The target was a bacterial BppU N-terminal domain-containing protein.

Target sequence: MAFTIDKDGNITLIQGDSGELVINGLPTDKNYSVYFAIQDENRNPIGSEIELDTNNSSSVIFTITGSLTNLLTVKKDDETATYYYGIKLCNKDDFMEDTLLIGNTQIGSLNTITVYPKKVEGI

Starting nanobody, numbered sequentially along its chain: QLQLVESGGGLVQAGGSLRLSCTASGSAAIMGWFRQGPGKEREFVAVIIVSSGSTYYVDSVKGRFTISRDNAKNTLYLQMNSLKSEDTAVYYCAALRVTNLVINLYWGKGTRVTVSS

Here is the predicted structure of the unmutated complex.
């Protein structure tokens, strides 16, 4: 069972699932950095940020590994857990001017990751 | 493909106001405004999440700019008040669509705002 993303940009997955997230339409006038990161409900980072160079391409593919999604635990007796993710676009030649397109607020407005426990082997 | 057409840019004196519009050819999950000033890189200005209406702004425009959307017309607005010379930039409308693990970003061609002192 692969993870899914809905039309509002919210992810659903089973803990340990892997998948790819394709980003198209990136600016091509320069080489940019694109970042993917996960946070818990308290805004603590989960795992390492994924960084990709665009190399003047309009498209990148984030590989969201099972080793990363295995860190997304679900409490015993809970049906799901909620985590958050963000994607940033940064100019490599510039200073710390981050651009937020998804996961765009520090408070409650970030795109979500709903995680189901891995009690049942994926089919 | 989603097409975005901006309008409303122009020349205005410091302290003045402008309202930018962006008409989209279809629906989007997230819409926003970016700007690129002379000799600067493109920077985020404001964003709205279409389904919830939640908004976020870069600190330098908080209290002065308001992002809003007319869902029936697929039109995004940026009301810019108390304009400063540093707000001079080309303003780009941006939109994001999500289909089946693919995030597509779309950009308008931009509308120029010049704030004279």
């Amino acid at each position: 069972m692969a993870f899914t993303i809905d039309k509002d940009g919210n992810i659903t997955l089973i803990q340990g699932d892997s998948g790819e997230l394709v980003i198209n339409g990136l600016p091509t006038d320069k080489n940019y950095s694109v970042y993917f990161a996960i946070q818990d409900e308290n805004r603590n980072p989960i795992g390492s940020e994924i960084e990709l160079d665009t190399n003047n391409s309009s498209s990148v593919i984030f590989t969201i590994t099972g080793s990363l999604t295995n860190l997304l635990t679900v409490k015993k007796d809970d049906e799901t857990a909620t985590y958050y993710y963000g994607i940033k676009l940064c100019n490599k030649d510039d200073f710390m001017e981050d651009t937020l397109l998804i996961g765009n607020t520090q408070i409650g407005s970030l795109n979500t990751i709903t995680v189901y426990p891995k009690k049942v082997e994926g089919i | 493909q989603l097409q975005l057409v901006e309008s409303g840019g122009g020349l205005v004196q410091a302290g003045g106001s402008l309202r930018l519009s962006c008409t989209a050819s279809g629906s989007a999950a997230i819409m926003g405004w970016f700007r690129q000033g002379p000799g600067k890189e493109r920077e985020f200005v404001a964003v709205i999440i279409v389904s919830s209406g939640s908004t976020y702004y870069v600190d330098s425009v908080k209290g002065r700019f308001t992002i809003s959307r007319d869902n029936a017309k697929n039109t995004l607005y940026l009301q810019m008040n108390s304009l400063k010379s540093e707000d001079t930039a080309v303003y780009y409308c941006a939109a994001l669509r999500v289909t089946n693990l693919v995030i597509n970003l779309y950009w308008g061609k931009g509308t120029r705002v010049t704030v004279s002192s």

All structures were computed models of target and binder together, and the outcomes were predictions drawn from them rather than measurements.

Step 1 made N100G, which scored above the starting design and became the running best. Binder Asn100 had only grazed target Ile5, and glycine did the same, so the contacts did not explain the gain. Glycine may have allowed a backbone turn that was harder to adopt with a side chain.

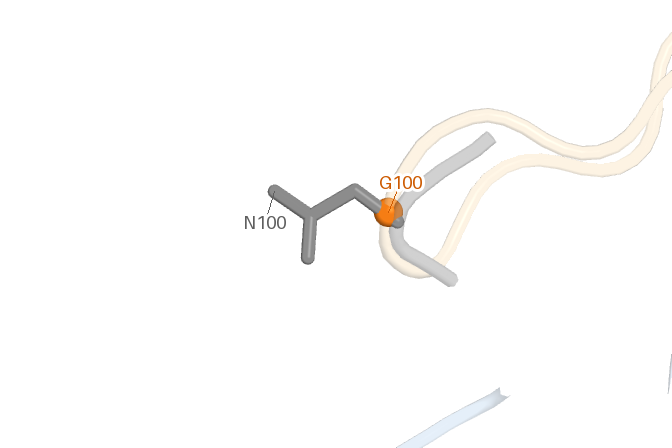
N100G, with the old side chain gray and the new residue orange; target residues, blue in close-ups, were too distant to be drawn here. Only one of the repeated predictions is pictured each time, with dashes for its possible hydrogen bonds; a bond that most other predictions lack is treated as absent in the text.

Step 2 combined A29N and V98I and scored above the running best, so both were carried forward. Binder Ala29 had scarcely reached target Lys7 and Asp8, whereas the longer asparagine rested against Lys7. Binder Ile98 retained valine's contact with target Ile5 but lost the one with Lys7. Binder Phe34 also gained contact with target Leu101, and binder Ile49 with target Asp8. Neither substitution could be credited alone.

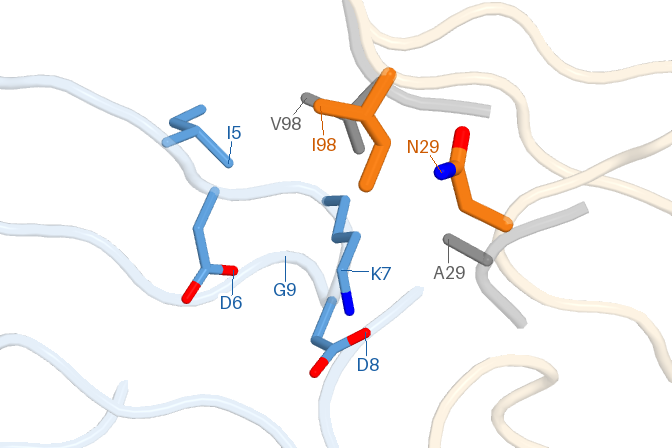
V98I and A29N beside the target stretch from Ile5 to Gly9.

In step 3, I49N, I98V and L101I together scored above the running best and were all retained. Binder Asn49 replaced a nonpolar contact with a hydrogen bond to target Asp8. Binder Asn29 left target Lys7 to bond to the same aspartate, while binder Ser51 lost its bond there. Amide donors plausibly suited this carboxylate better than a hydrocarbon did. The restored binder Val98 lay against target Ile5, Asp6 and Lys7. Binder Ile101 exchanged leucine's contacts with target Thr4 and Ile5 for Glu20 and Val22, keeping Phe3 and the backbone hydrogen bond to Val22.

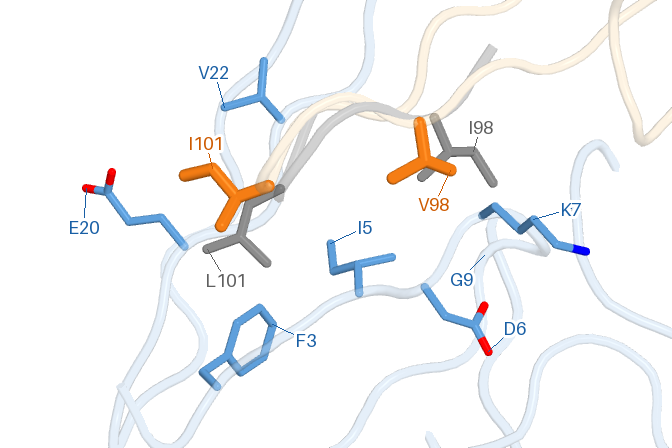
L101I and I98V among target Phe3, Ile5, Asp6, Lys7, Glu20 and Val22.

Step 4, N29L, scored far below the running best and was dropped. Leucine touched target Asp8 but could not reproduce asparagine's hydrogen bond, and the binder shifted on the target. Since the two side chains are similar in size, the loss of a polar partner for the carboxylate was a likely cause.

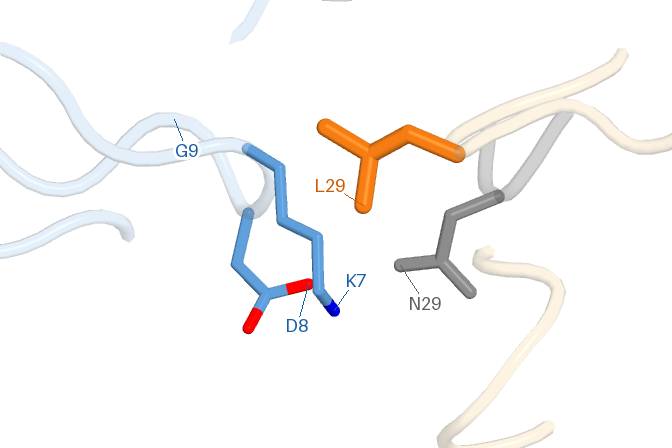
N29L near target Lys7, Asp8 and Gly9, with the earlier binder superposed on the new pose.

Step 5 paired I101V with V102P, and the result fell far below the running best. Binder Val101 touched target Ile5 and Val22 but lost Phe3, Glu20 and the backbone hydrogen bond to Val22. Binder Pro102 kept contact with target Val22 and added Asn24, yet the binder moved. Proline's constrained backbone may have disturbed the pairing with this target strand, although the shorter neighboring side chain could also have contributed.

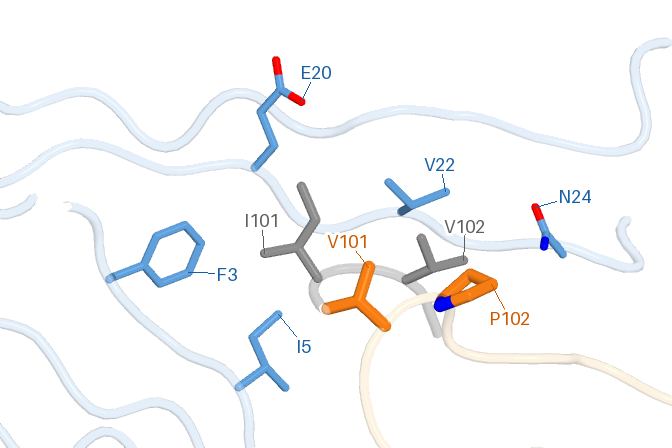
I101V and V102P with target Phe3, Ile5, Glu20, Val22 and Asn24.

With G100V in step 6, the design scored below the running best. Valine, like glycine, only brushed target Ile5, while binder Ile101 stopped packing against target Val22. Glycine had now outscored both asparagine and valine, which suggested that backbone freedom mattered at this position.

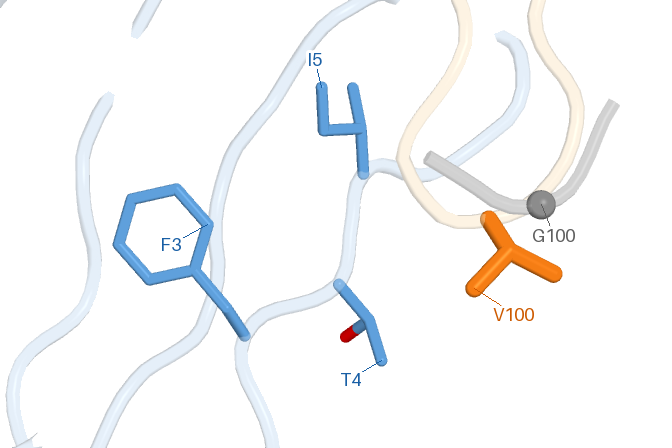
G100V near target Phe3, Thr4 and Ile5.

Step 7 introduced N29A, N49I and N104D and scored far below the running best. Both asparagine hydrogen bonds to target Asp8 disappeared: binder Ala29 hardly reached target Lys7, and binder Ile49 lay against target Leu110. Binder Asp104 preserved the hydrogen bond to target Asn24, making the losses at Asp8 the likelier explanation.

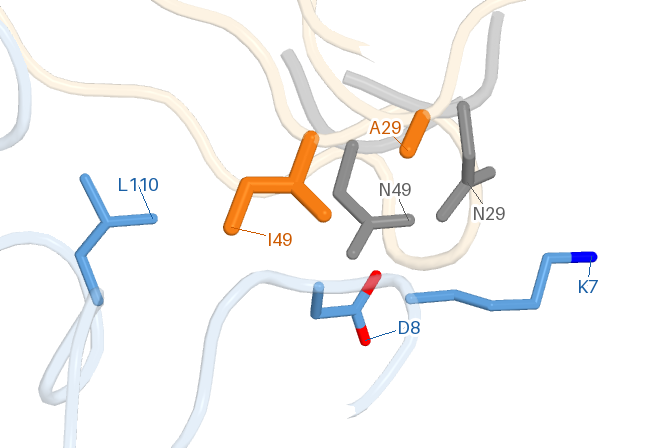
N49I and N29A with target Lys7, Asp8 and Leu110.

I103T, in step 8, put the design far below the running best. Binder Ile103 had nestled against target Leu21, Ile23 and Ile102. Threonine kept the backbone hydrogen bonds to target Val22 and Asn24 but lost Leu21, and the binder settled differently. Backbone pairing apparently could not compensate for a smaller, more polar side chain on this hydrophobic patch.

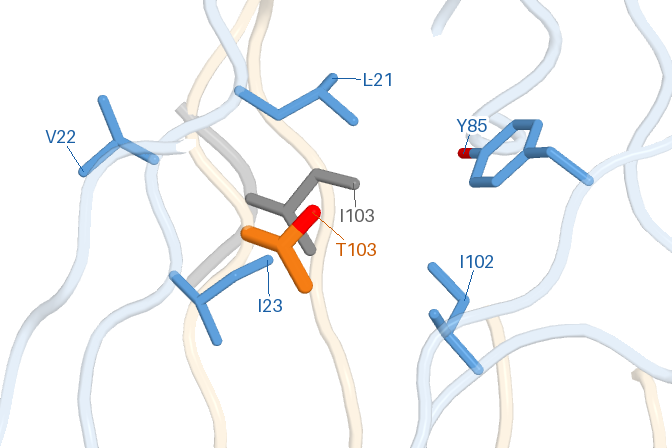
I103T among target Leu21, Val22, Ile23, Tyr85 and Ile102.

Step 9 brought in Y56R, V102S and L105F, which scored far below the running best. Binder Tyr56 had covered target Ile107 and Leu110, whereas arginine merely grazed target Thr105. Binder Ser102 still met target Val22, and the bulkier binder Phe105 added target Ile102 and Gly103 to leucine's contacts in an altered pose. Lost aromatic packing or crowding by phenylalanine could have been responsible, but the three substitutions were not separated.

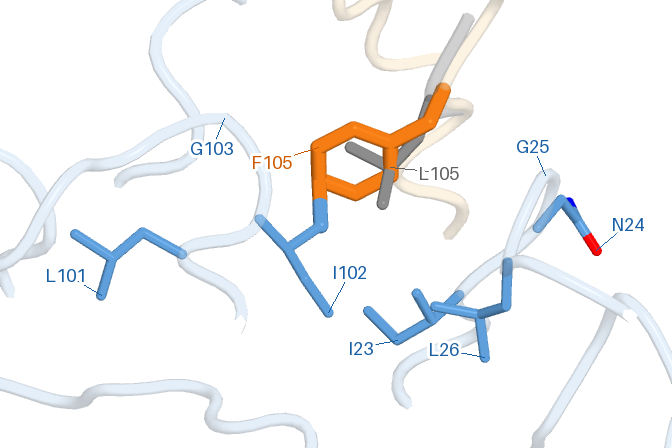
L105F between target Ile23 to Leu26 and target Leu101 to Gly103.

The step 10 variant, I103D with L105T, scored far below the running best. It could not be placed reliably on the target, so its contacts were unknown. Binder Ile103 and Leu105 had both leaned on target Ile23 and its neighbors, and burying a charge and a hydroxyl on that nonpolar surface would be expected to weaken binding.

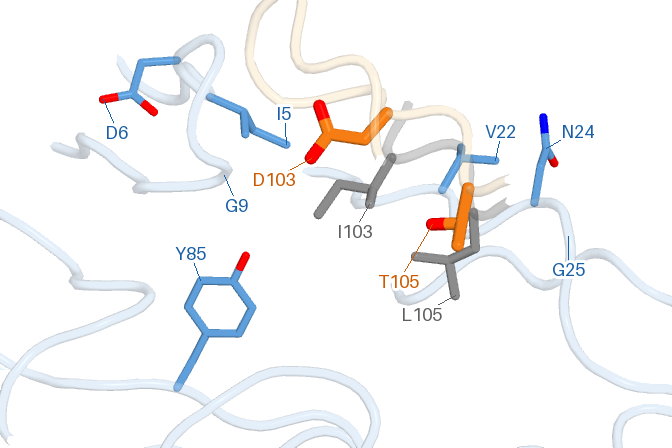
I103D and L105T laid onto the earlier design's pose, near target Ile5, Val22, Asn24, Gly25 and Tyr85.

Step 11 made N29R and V102G and scored below the running best. Binder Arg29 replaced the hydrogen bond to target Asp8 with a salt bridge and lay along target Lys7. Binder Gly102 gave up most of valine's contact with target Val22, and binder Ile30 left target Asp8. Any benefit of the charge pair may have been outweighed by lost packing or by glycine loosening the paired strand.

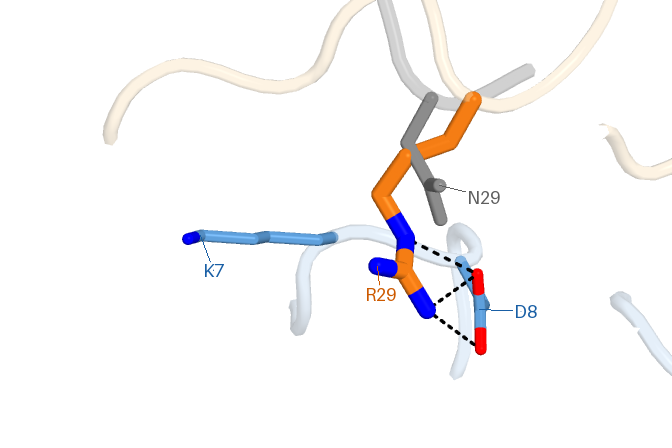
N29R beside target Lys7 and Asp8.

S51T, in step 12, scored about level with the running best and was not adopted. Binder Ser51 had been at the fringe of target Lys7, and threonine made no consistent target contact. The salt bridge between binder Lys40 and target Glu97 disappeared, suggesting that its loss alone did not account for the poor outcomes in other steps.

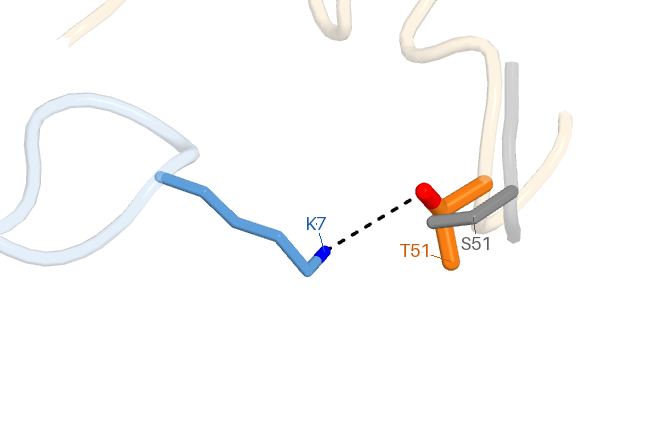
S51T near target Lys7.

Step 13 combined N29E, N49K and L96Y and came out far below the running best. Binder Lys49 formed a salt bridge with target Asp8, while binder Glu29 lost the hydrogen bond to it and rested on target Lys7. Binder Tyr96 met target Ile102, as leucine had. An extra negative charge near the aspartate, or tyrosine's bulk, may have been costly, but the contacts did not single out a cause.

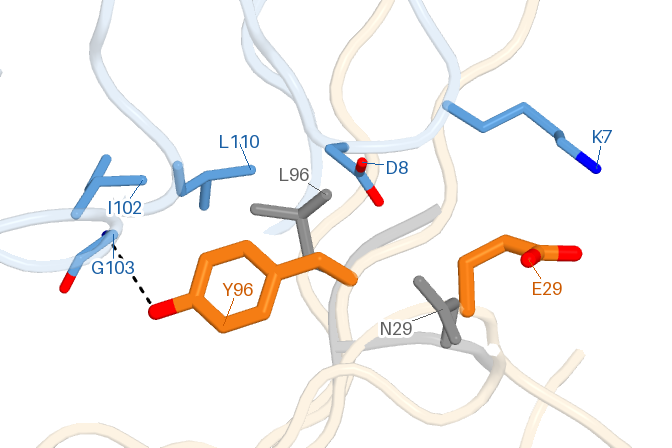
L96Y and N29E with target Lys7, Asp8, Ile102, Gly103 and Leu110.

In step 14, N29T, I101Y and I103H scored far below the running best. Binder Thr29 hydrogen-bonded to the backbone of target Lys7 instead of to Asp8. Binder Tyr101 traded packing against target Phe3, Glu20 and Val22 for Ile5. Binder His103 gained target Ile5 and a hydrogen bond to Tyr85 but lost target Ile102, and the pose changed. The backbone bonds at both strand positions survived, which pointed to side-chain fit as the problem.

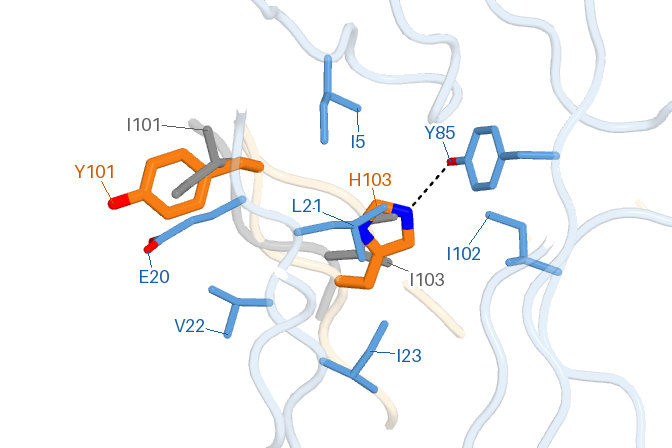
I103H and I101Y among target Ile5, Glu20 to Ile23, Tyr85 and Ile102.

Step 15, N104D with L105I, roughly tied the running best, which stayed in place. Binder Asp104 maintained the hydrogen bond to target Asn24. Binder Ile105 lost target Ile23 but kept Gly25 and the backbone bond to Asn24, while binder Tyr56 gained contacts with target Gly108 and Ser109. Tolerance of this pair supported the inference that step 7 had suffered mainly at target Asp8.

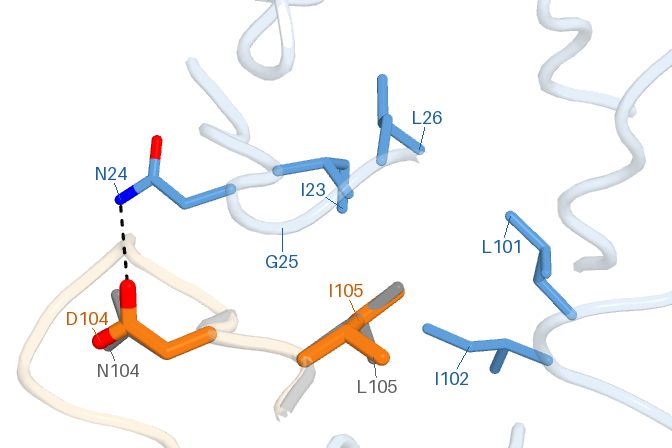
L105I and N104D with target Ile23 to Leu26, Leu101 and Ile102.

Step 16 made N29K and V102Y and scored far below the running best. Binder Lys29 bonded to the backbone of target Asp8 without forming a salt bridge, and binder Tyr102 lay on target Val22 as valine had. The binder shifted, and its Ile30 lost contact with target Asp8. Either larger side chain may have been hard to accommodate.

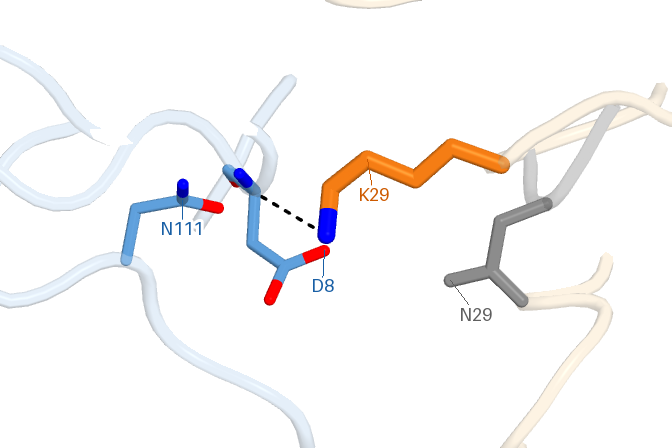
N29K near target Asp8 and Asn111, with the earlier binder superposed on the new pose.

The best design overall came from step 3. It carried A29N, I49N, N100G and L101I, scored far above the starting design and had a confidently predicted interface.

Final sequence: QLQLVESGGGLVQAGGSLRLSCTASGSANIMGWFRQGPGKEREFVAVINVSSGSTYYVDSVKGRFTISRDNAKNTLYLQMNSLKSEDTAVYYCAALRVTGIVINLYWGKGTRVTVSS

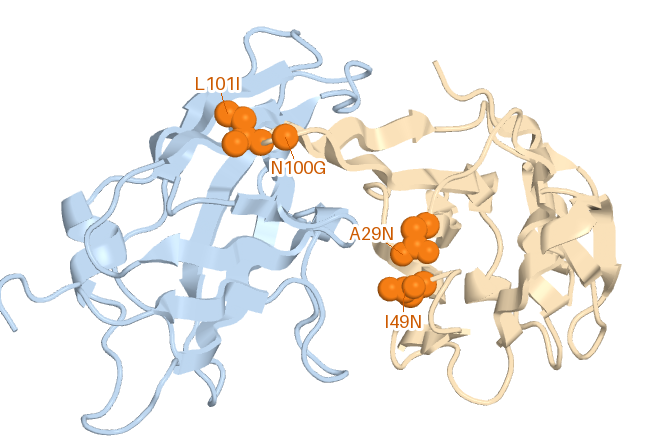
The whole final complex, with the target pale blue, the binder pale orange and the side chains that differed from the start as orange spheres.

The predictions favored a binder whose residues 101 to 105 paired backbone to backbone with target Val22 and Asn24 while presenting aliphatic side chains. Binder Ile101 covered target Phe3 and Val22, binder Ile103 met target Leu21, Ile23 and Ile102, and leucine or isoleucine at binder position 105 lay against target Gly25. Glycine was preferred at binder position 100, and either asparagine or aspartate at 104 could bond to target Asn24. A second anchor was target Asp8, best served by the neutral amides of binder Asn29 and Asn49. Binder Val98 against target Ile5 and binder Tyr56 against target Ile107 and Leu110 supplied further packing.

The clearest things to avoid on the binder were a small polar residue at 103, leucine at 29 and valine at 100. On the less direct evidence of combined substitutions, the predictions also disfavored replacing binder Val102 or Tyr56 and placing charges at 29, 49 or 103, even where a salt bridge to target Asp8 formed.